An arginine on a helix stands out at this site on RNA polymerase sigma-35 factor from a Clostridiales bacterium, offering a binder both a positive charge and a long stalk to pack against.

Target sequence: MLSDILGTEEDIVFKDMENEVDLTLLNESIKKLNKREYMIMKLRFGLNNSRSFTQKEVADMLGISQSYISRLEKKILSRLKKEINKAV

Starting nanobody: EVQLVESGGGLVQAGGSLRLSCAASGFTGRSNIGTWYRQAPGKEREWVAAITDDGDTDYADSVKGRFTISRDNSKNTVYLQMNSLKPEDTAVYYCNVVLFLSRDRAETYWGQGTQVTVSS

Computed backbone of the complex, before any changes:
């Protein structure tokens, strides 16, 4: 799919966060994620210098749908964005 | 030891309702994703609905508005309420749980399946 080659909406939102916010604030917010949320974010975006995976790859690894991964990521990113904006 | 036991399948006339249960043991209080899949004869396994441990849900387009996934964390059980059943809903329904053991490790468990047959 073209979206797999060019990246996803979630890829763009996360990259914007990295470019627009203090990385200290972002890292503090990531630390508050539960095990499920953190694992999804780590796999998708390569936290702690780990390899990143596409939404399809993560969905296959976890045995859930790609659309559900996308929805869960949007919720996590929205929550991170709100938490960071409160710190401004 | 994690075990999943599905129940609630059976034969029902079109327009009827069934409630499937997936009772889990061995991981109370842990982060997880509960999922229902189905597989009709001669077809690929199809994702139906999913729910996180904190209640976030999603559904396949073919079942939205008719099926409801829910959970009771005190009983470690995931449910699928199926209303307005159609013959095309006939399938073996499988429960799946992804259990998040740590920030770096998850394990996937499957039930044995329960038959749902919807007659016209």
């Amino acid at each position: 799919m073209l979206s797999d080659i060019l990246g996803t909406e979630e890829d763009i939102v996360f990259k914007d966060m990295e470019n627009e916010v203090d990385l200290t604030l972002l890292n503090e917010s990531i630390k508050k994620l539960n095990k499920r949320e953190y694992m999804i974010m780590k796999l998708r975006f390569g936290l702690n210098n780990s390899r990143s995976f596409t939404q399809k790859e993560v969905a296959d690894m976890l045995g859930i749908s790609q659309s559900y991964i996308s929805r869960l990521e949007k919720k996590i990113l929205s929550r991170l964005k709100k938490e960071i904006n409160k710190a401004v | 030891e994690v075990q999943l036991v599905e129940s609630g399948g059976g034969l029902v006339q079109a327009g009827g309702s069934l409630r499937l249960s997936c009772a889990a043991s061995g991981f109370t209080g842990r982060s997880n994703i509960g999922t229902w899949y189905r597989q009709a004869p001669g077809k690929e396994r199809e994702w139906v609905a999913a729910i996180t441990d904190d209640g976030d849900t999603d559904y396949a387009d073919s079942v939205k508005g008719r099926f409801t996934i829910s959970r009771d964390n005190s009983k470690n059980t995931v449910y699928l309420q199926m209303n307005s059943l159609k013959p095309e809903d006939t399938a073996v329904y499988y429960c799946n749980v992804v259990l998040f053991l740590s920030r770096d490790r998850a394990e996937t468990y499957w039930g044995q399946g329960t038959q749902v047959t919807v007659s016209s």

Every structure and every effect on binding described here comes from computation, not experiment. Numbering is sequential along each chain rather than by an antibody scheme.

At the start, all three binding loops meet that arginine, target Arg36. CDR2 also reaches target Tyr68, Arg71 and Lys75, while CDR3 covers target Tyr38, Met39 and Leu62. Replacements are always in the nanobody, and the residues they contact are the target's. Each variant is compared with its parent, the best design so far, and only an improvement is carried forward.

## Variant 1

Aspartate 56 forms a salt bridge with target Lys75, and aspartate 58 pairs with Arg71 while resting on Tyr68. What follows from changing aspartate 56 to tyrosine and aspartate 58 to threonine?

The variant is predicted to bind far worse, and no reliable pose emerges. Losing acids that face a basic helix is the likely cause, though their separate shares are unknown.

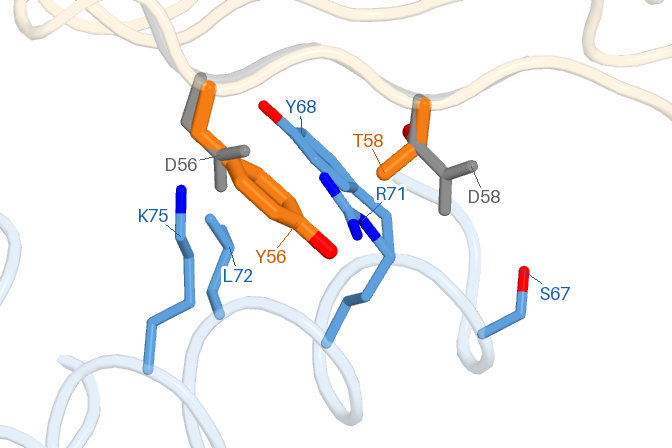
Aspartate 56 to tyrosine and aspartate 58 to threonine on the parent's pose, with old side chains gray, new ones orange, and target Tyr68, Arg71 and Lys75 blue. Dashes in these pictures mark polar contacts in a single prediction; the text follows the consensus of the predictions, so the two can differ.

## Variant 2

What about threonine 52 to alanine with alanine 106 to valine, where the old residues lie against target Arg36 and Met39, respectively?

Together they are predicted to impair binding severely. The complex cannot be modelled with confidence; alanine may be too short to support Arg36, but valine could also contribute.

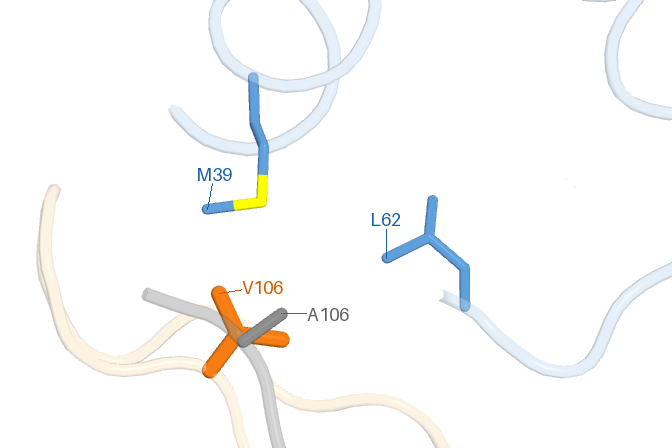
Alanine 106 to valine on the parent's pose, with target Met39 and Leu62.

## Variant 3

Serine 31 only grazes target Asn34, Lys35 and Arg36, and threonine 57 has no lasting contact. How do serine 31 to aspartate and threonine 57 to serine fare?

The pair is predicted to be beneficial and is carried forward. Asp31 packs against target Lys35, and Ser57 makes a backbone hydrogen bond to Arg71. Either that bond or an acid beside lysine could explain the gain.

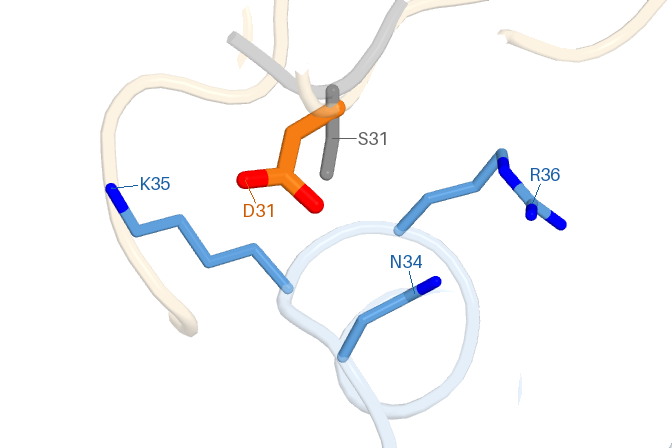
Serine 31 to aspartate, with target Asn34, Lys35 and Arg36.

## Variant 4

Leucine 101 brushes target Lys35, while arginine 103 rests on Tyr38 and hydrogen-bonds to the backbone of Lys31 and Leu33. What do leucine 101 to glycine and arginine 103 to lysine do?

This variant is predicted to bind worse. Both new residues engage target Lys35, but Lys103 drops the Leu33 bond, and binder Trp47 and Ala106 lose packing. Lysine probably cannot match arginine's spread of hydrogen bond donors, and glycine may loosen the loop.

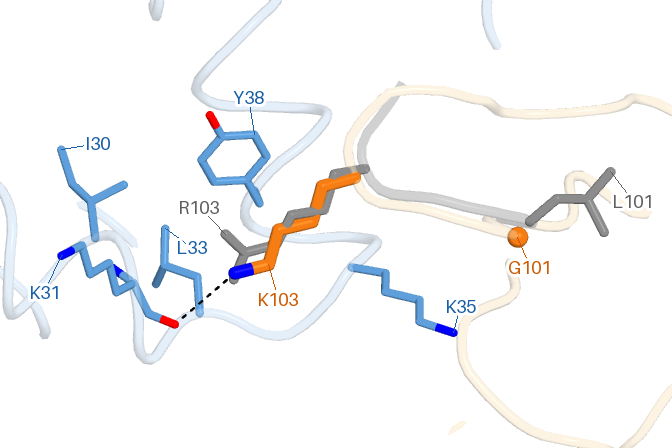
Leucine 101 to glycine and arginine 103 to lysine, with target Lys31, Leu33, Lys35 and Tyr38.

## Variant 5

Threonine 52 touches target Arg36 and Leu72 and makes a backbone hydrogen bond to Tyr68; aspartate 53 pairs with Arg36. What comes of threonine 52 to leucine and aspartate 53 to glutamate?

They are predicted to improve binding, giving a new parent. Leu52 packs against target Arg36, Tyr68 and Leu72, while Glu53 keeps the salt bridge and adds a hydrogen bond to Asn34. Fuller nonpolar packing and a longer reach may both help.

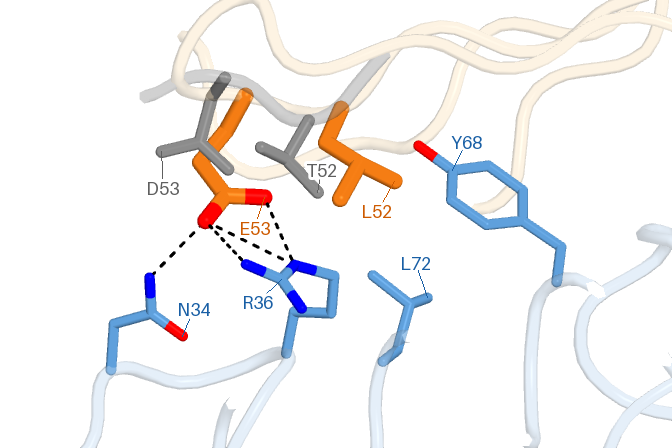
Threonine 52 to leucine and aspartate 53 to glutamate, with target Asn34, Arg36, Tyr68 and Leu72.

## Variant 6

Serine 57 has a backbone hydrogen bond to target Arg71, and arginine 103, still on Tyr38, now holds the backbone of Ile30 and Leu33. How do serine 57 to threonine and arginine 103 to histidine compare?

By the model, this variant is much less likely to bind. Thr57 has no stable contact, and His103 retains the Leu33 bond but misses Ile30, perhaps because it is too short. Either loss may matter.

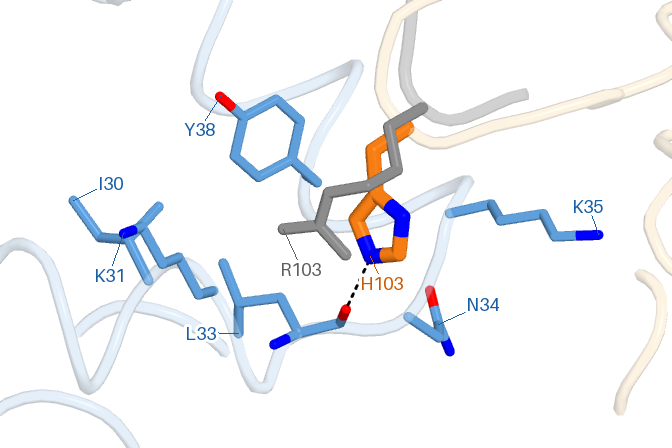
Arginine 103 to histidine, with target Ile30, Leu33, Lys35 and Tyr38.

## Variant 7

Glutamate 53 links target Asn34 and Arg36. What is the effect of glutamate 53 to glycine alone?

It is predicted to be deleterious. Glycine gives up the hydrogen bond, salt bridge and packing, and new contacts elsewhere do not compensate. The acidic side chain therefore appears useful in its own right.

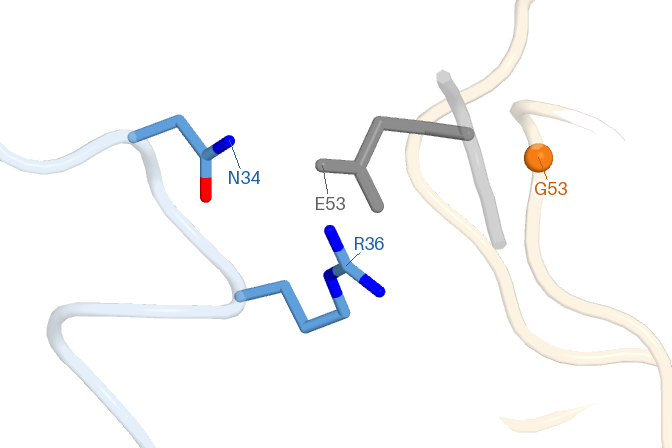
Glutamate 53 to glycine, with target Asn34 and Arg36.

## Variant 8

Leucine 52 sits among target Arg36, Tyr68 and Leu72, whereas leucine 101 hardly reaches Lys35. What happens with leucine 52 to proline and leucine 101 to phenylalanine?

The replacements are predicted to impair binding. Pro52 keeps only Arg36, binder Glu53 loses its hydrogen bond and salt bridge, and Phe101 stays peripheral. Proline may distort CDR2, although its effect is not isolated.

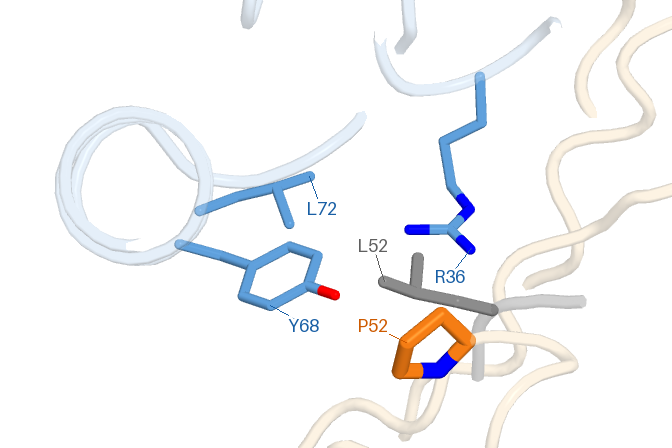
Leucine 52 to proline, with target Arg36, Tyr68 and Leu72.

## Variant 9

With leucine 52 in the same niche and alanine 106 just skimming target Met39, what do leucine 52 to aspartate and alanine 106 to valine bring?

The result is predicted to bind worse. Asp52 gains a salt bridge to target Arg36 and a hydrogen bond to Tyr68 but leaves Leu72; Val106 makes little contact. Binder Glu53 and Asp56 lose hydrogen bonds. New polar contacts may not repay the cost of taking an acid out of water.

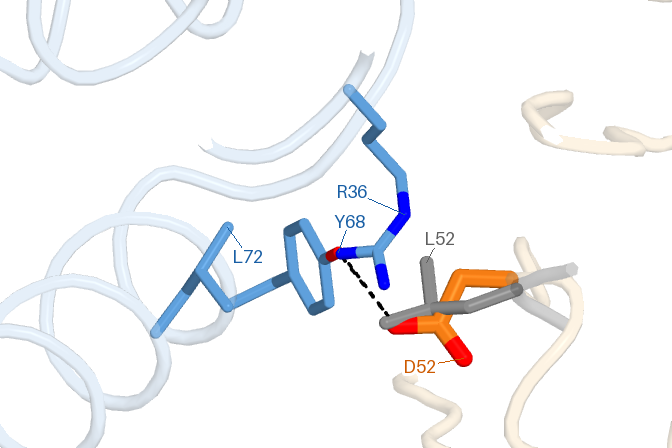
Leucine 52 to aspartate, with target Arg36, Tyr68 and Leu72.

## Variant 10

Aspartate 31 pairs with target Lys35, and aspartate 56 with Arg71 and Lys75 while hydrogen-bonding to Tyr68. What follows from aspartate 31 to glycine and aspartate 56 to asparagine?

The combination is predicted to be strongly deleterious, with no dependable pose. Asparagine preserves shape, so lost negative charge at either position is a plausible cause.

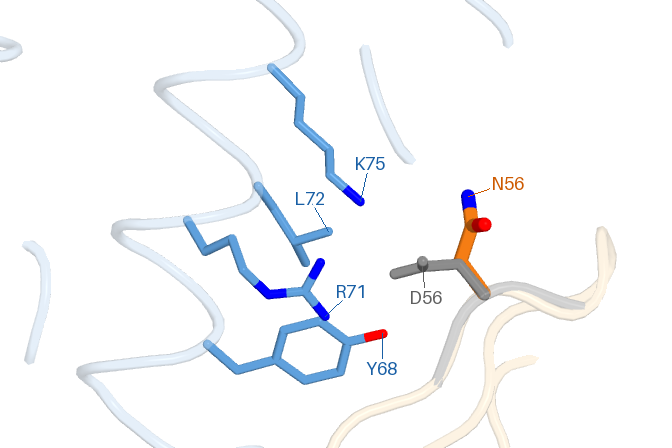
Aspartate 56 to asparagine on the parent's pose, with target Tyr68, Arg71 and Lys75.

## Variant 11

Asparagine 32, in CDR1, has no persistent contact with the target. What does asparagine 32 to tyrosine do?

This variant is predicted to bind better and becomes the parent. Tyr32 has no regular partner on the target either, so the contacts do not explain the gain.

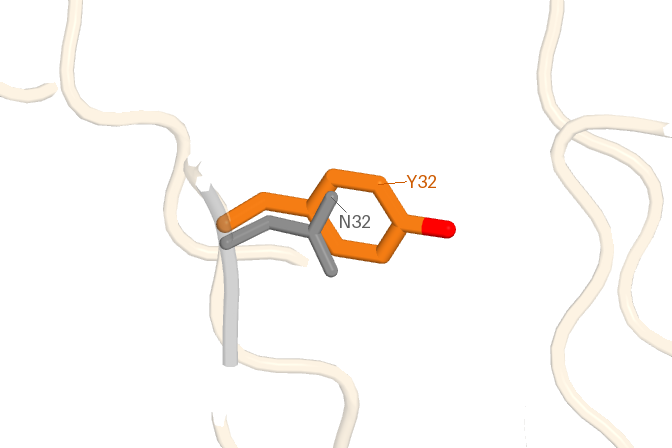
Asparagine 32 to tyrosine, with no target residue near enough to draw.

## Variant 12

Serine 57 now makes its backbone hydrogen bond to target Tyr68, and arginine 103 still engages Ile30, Leu33 and Tyr38. How do serine 57 to proline and arginine 103 to glutamate fare?

They are predicted to impair binding greatly. Pro57 loses its contact, and Glu103 keeps only the packing on Tyr38. A likely reason is that neither proline's backbone nor glutamate's charged side chain can donate a hydrogen bond.

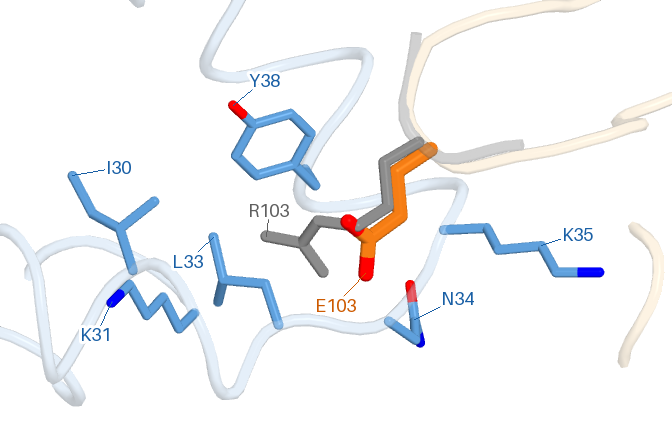
Arginine 103 to glutamate, with target Ile30, Leu33 and Tyr38.

## Variant 13

What if arginine 103 to glutamate comes alone, replacing the side chain that meets target Tyr38 and the backbone of Ile30 and Leu33?

The nanobody is again predicted to bind far worse, and cannot be placed reliably. This replacement suffices without the proline, probably because backbone carbonyls at the end of a target helix favor a positive donor over an acid.

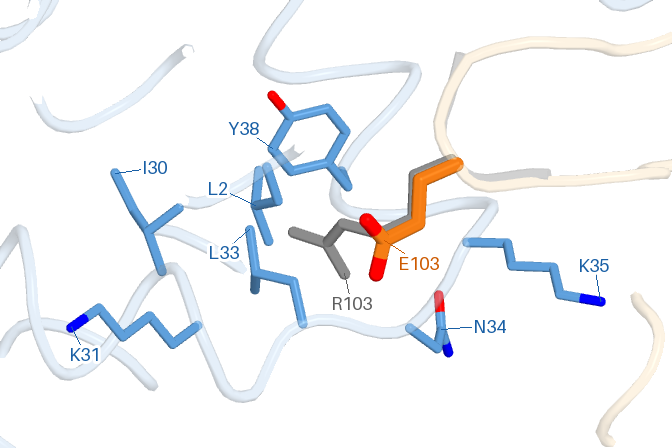
Arginine 103 to glutamate, with target Ile30, Lys31, Leu33 and Tyr38.

## Variant 14

Leucine 52 lies against target Arg36, Tyr68 and Leu72. What comes of leucine 52 to tryptophan?

Binding becomes much less likely, by the model, and no convincing pose is found. The large ring probably does not fit, suggesting that size matters here as well as nonpolar character.

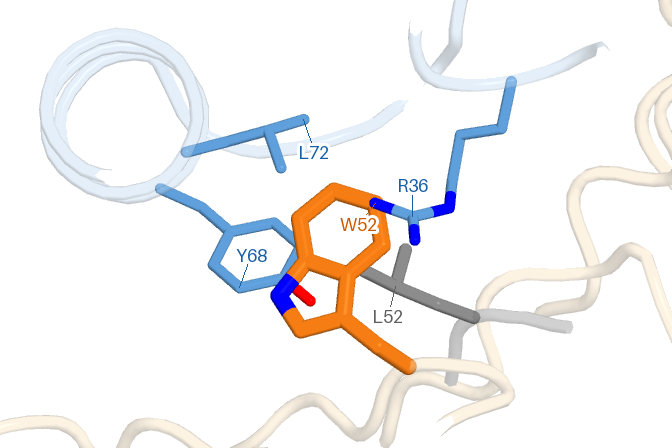
Leucine 52 to tryptophan, with target Arg36, Tyr68 and Leu72.

## Variant 15

Serine 57 bonds to target Tyr68, and aspartate 104 forms a salt bridge with Lys42. What about serine 57 to threonine with aspartate 104 to serine?

The pair is predicted to be deleterious. Both interactions fade to glancing contacts, and binder Leu52 slips off target Leu72. The missing salt bridge may be responsible, but so may threonine's extra methyl group in CDR2.

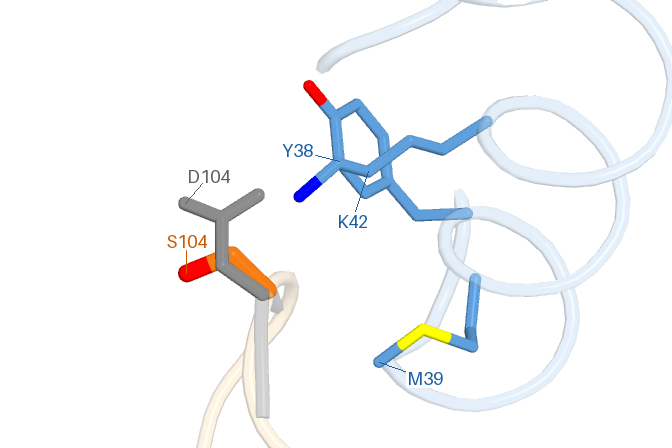
Aspartate 104 to serine, with target Tyr38, Met39 and Lys42.

## Variant 16

Arginine 103 holds the target backbone and Tyr38, and aspartate 104 pairs with Lys42. What do arginine 103 to valine and aspartate 104 to valine do?

This variant is predicted to bind far worse and yields no trustworthy pose. Valine side chains offer neither charge nor hydrogen bonds, so CDR3 presumably loses its polar anchors.

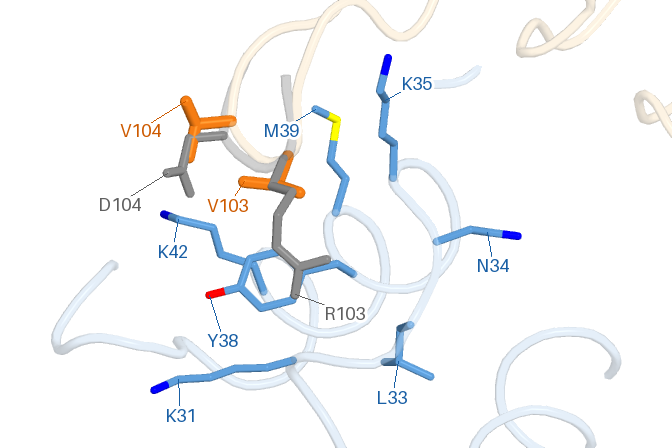
Arginine 103 to valine and aspartate 104 to valine, with target Leu33, Tyr38 and Lys42.

## Variant 17

In this parent, aspartate 58 simply rests against target Tyr68. How does aspartate 58 to tyrosine compare?

It is predicted to impair binding severely. Tyr58 still meets Tyr68, but binder Thr35 and Trp47 lose hydrogen bonds to the backbone of target Gly63, which binder Tyr37 takes up. The bulkier ring may unsettle the neighboring interface.

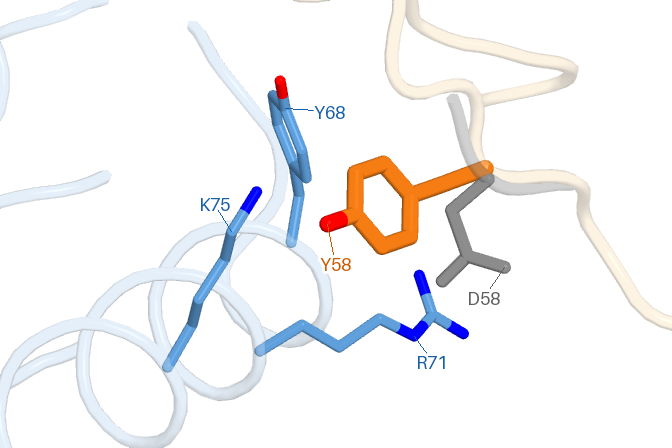
Aspartate 58 to tyrosine, the parent overlaid on the new pose, with target Tyr68, Arg71 and Lys75.

## Variant 18

Asparagine 96 scarcely contacts target Gly63, while aspartate 104 pairs with Lys42. What follows from asparagine 96 to aspartate and aspartate 104 to serine?

Together they are predicted to be highly deleterious, leaving the pose uncertain. Serine cannot keep the salt bridge, and a new charge near the target backbone may add a penalty.

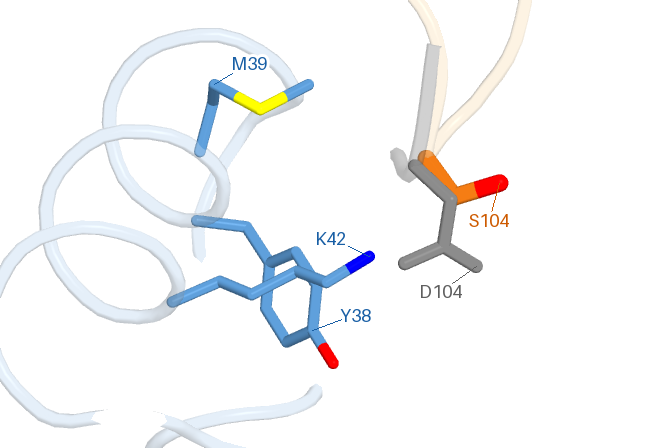
Aspartate 104 to serine on the parent's pose, with target Tyr38, Met39 and Lys42.

## Variant 19

Serine 57 and aspartate 58 both contact target Tyr68. What happens with serine 57 to arginine and aspartate 58 to methionine?

By the model, the variant is far less likely to bind. Met58 packs against target Tyr68, Arg71 and Lys75, but Arg57 finds no stable partner, the nanobody shifts, and binder Thr35 and Trp47 release target Gly63. Added bulk and positive charge probably suit this basic helix poorly.

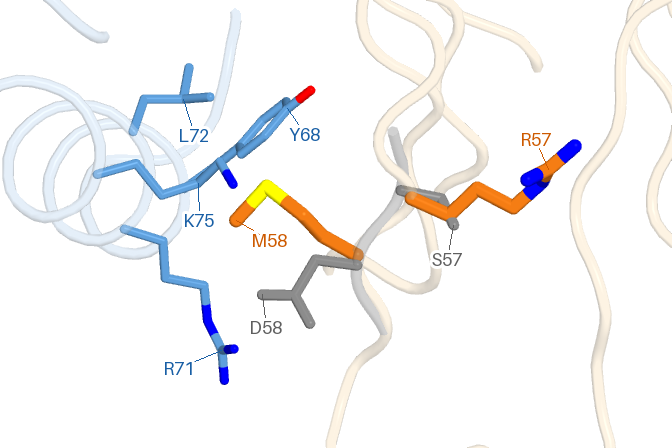
Serine 57 to arginine and aspartate 58 to methionine, the parent overlaid on the new pose, with target Tyr68, Arg71 and Lys75.

## What the target wants

The best design is variant 11, which is predicted to bind far better than the start. It carries serine 31 to aspartate, asparagine 32 to tyrosine, threonine 52 to leucine, aspartate 53 to glutamate and threonine 57 to serine.

Final sequence: EVQLVESGGGLVQAGGSLRLSCAASGFTGRDYIGTWYRQAPGKEREWVAAILEDGDSDYADSVKGRFTISRDNSKNTVYLQMNSLKPEDTAVYYCNVVLFLSRDRAETYWGQGTQVTVSS

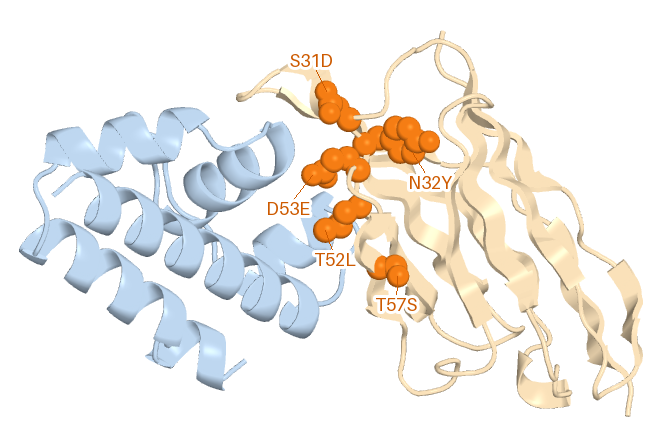
The final complex, with the target pale blue, the binder pale orange and side chains that differ from the start as orange spheres.

The predictions favor a binder that surrounds target Arg36 with both charge and packing: an acid at position 53, and a medium-sized nonpolar leucine at 52 that also reaches target Tyr68 and Leu72. In CDR3 they favor arginine at 103, donating hydrogen bonds to the target backbone. Tyrosine at 32 is preferred too, for no evident structural reason.

On the less direct evidence of paired replacements, they favor acids at binder positions 31, 56 and 104, near target lysines and arginine, and serine at 57. Binder Val98 and Phe100 cover target Leu62, and binder Thr35 and Trp47 hold the backbone of target Gly63, though no variant tests these positions.

The predictions argue against stripping acids from this interface, reversing the charge at 103, or placing a large ring at 52 or 58.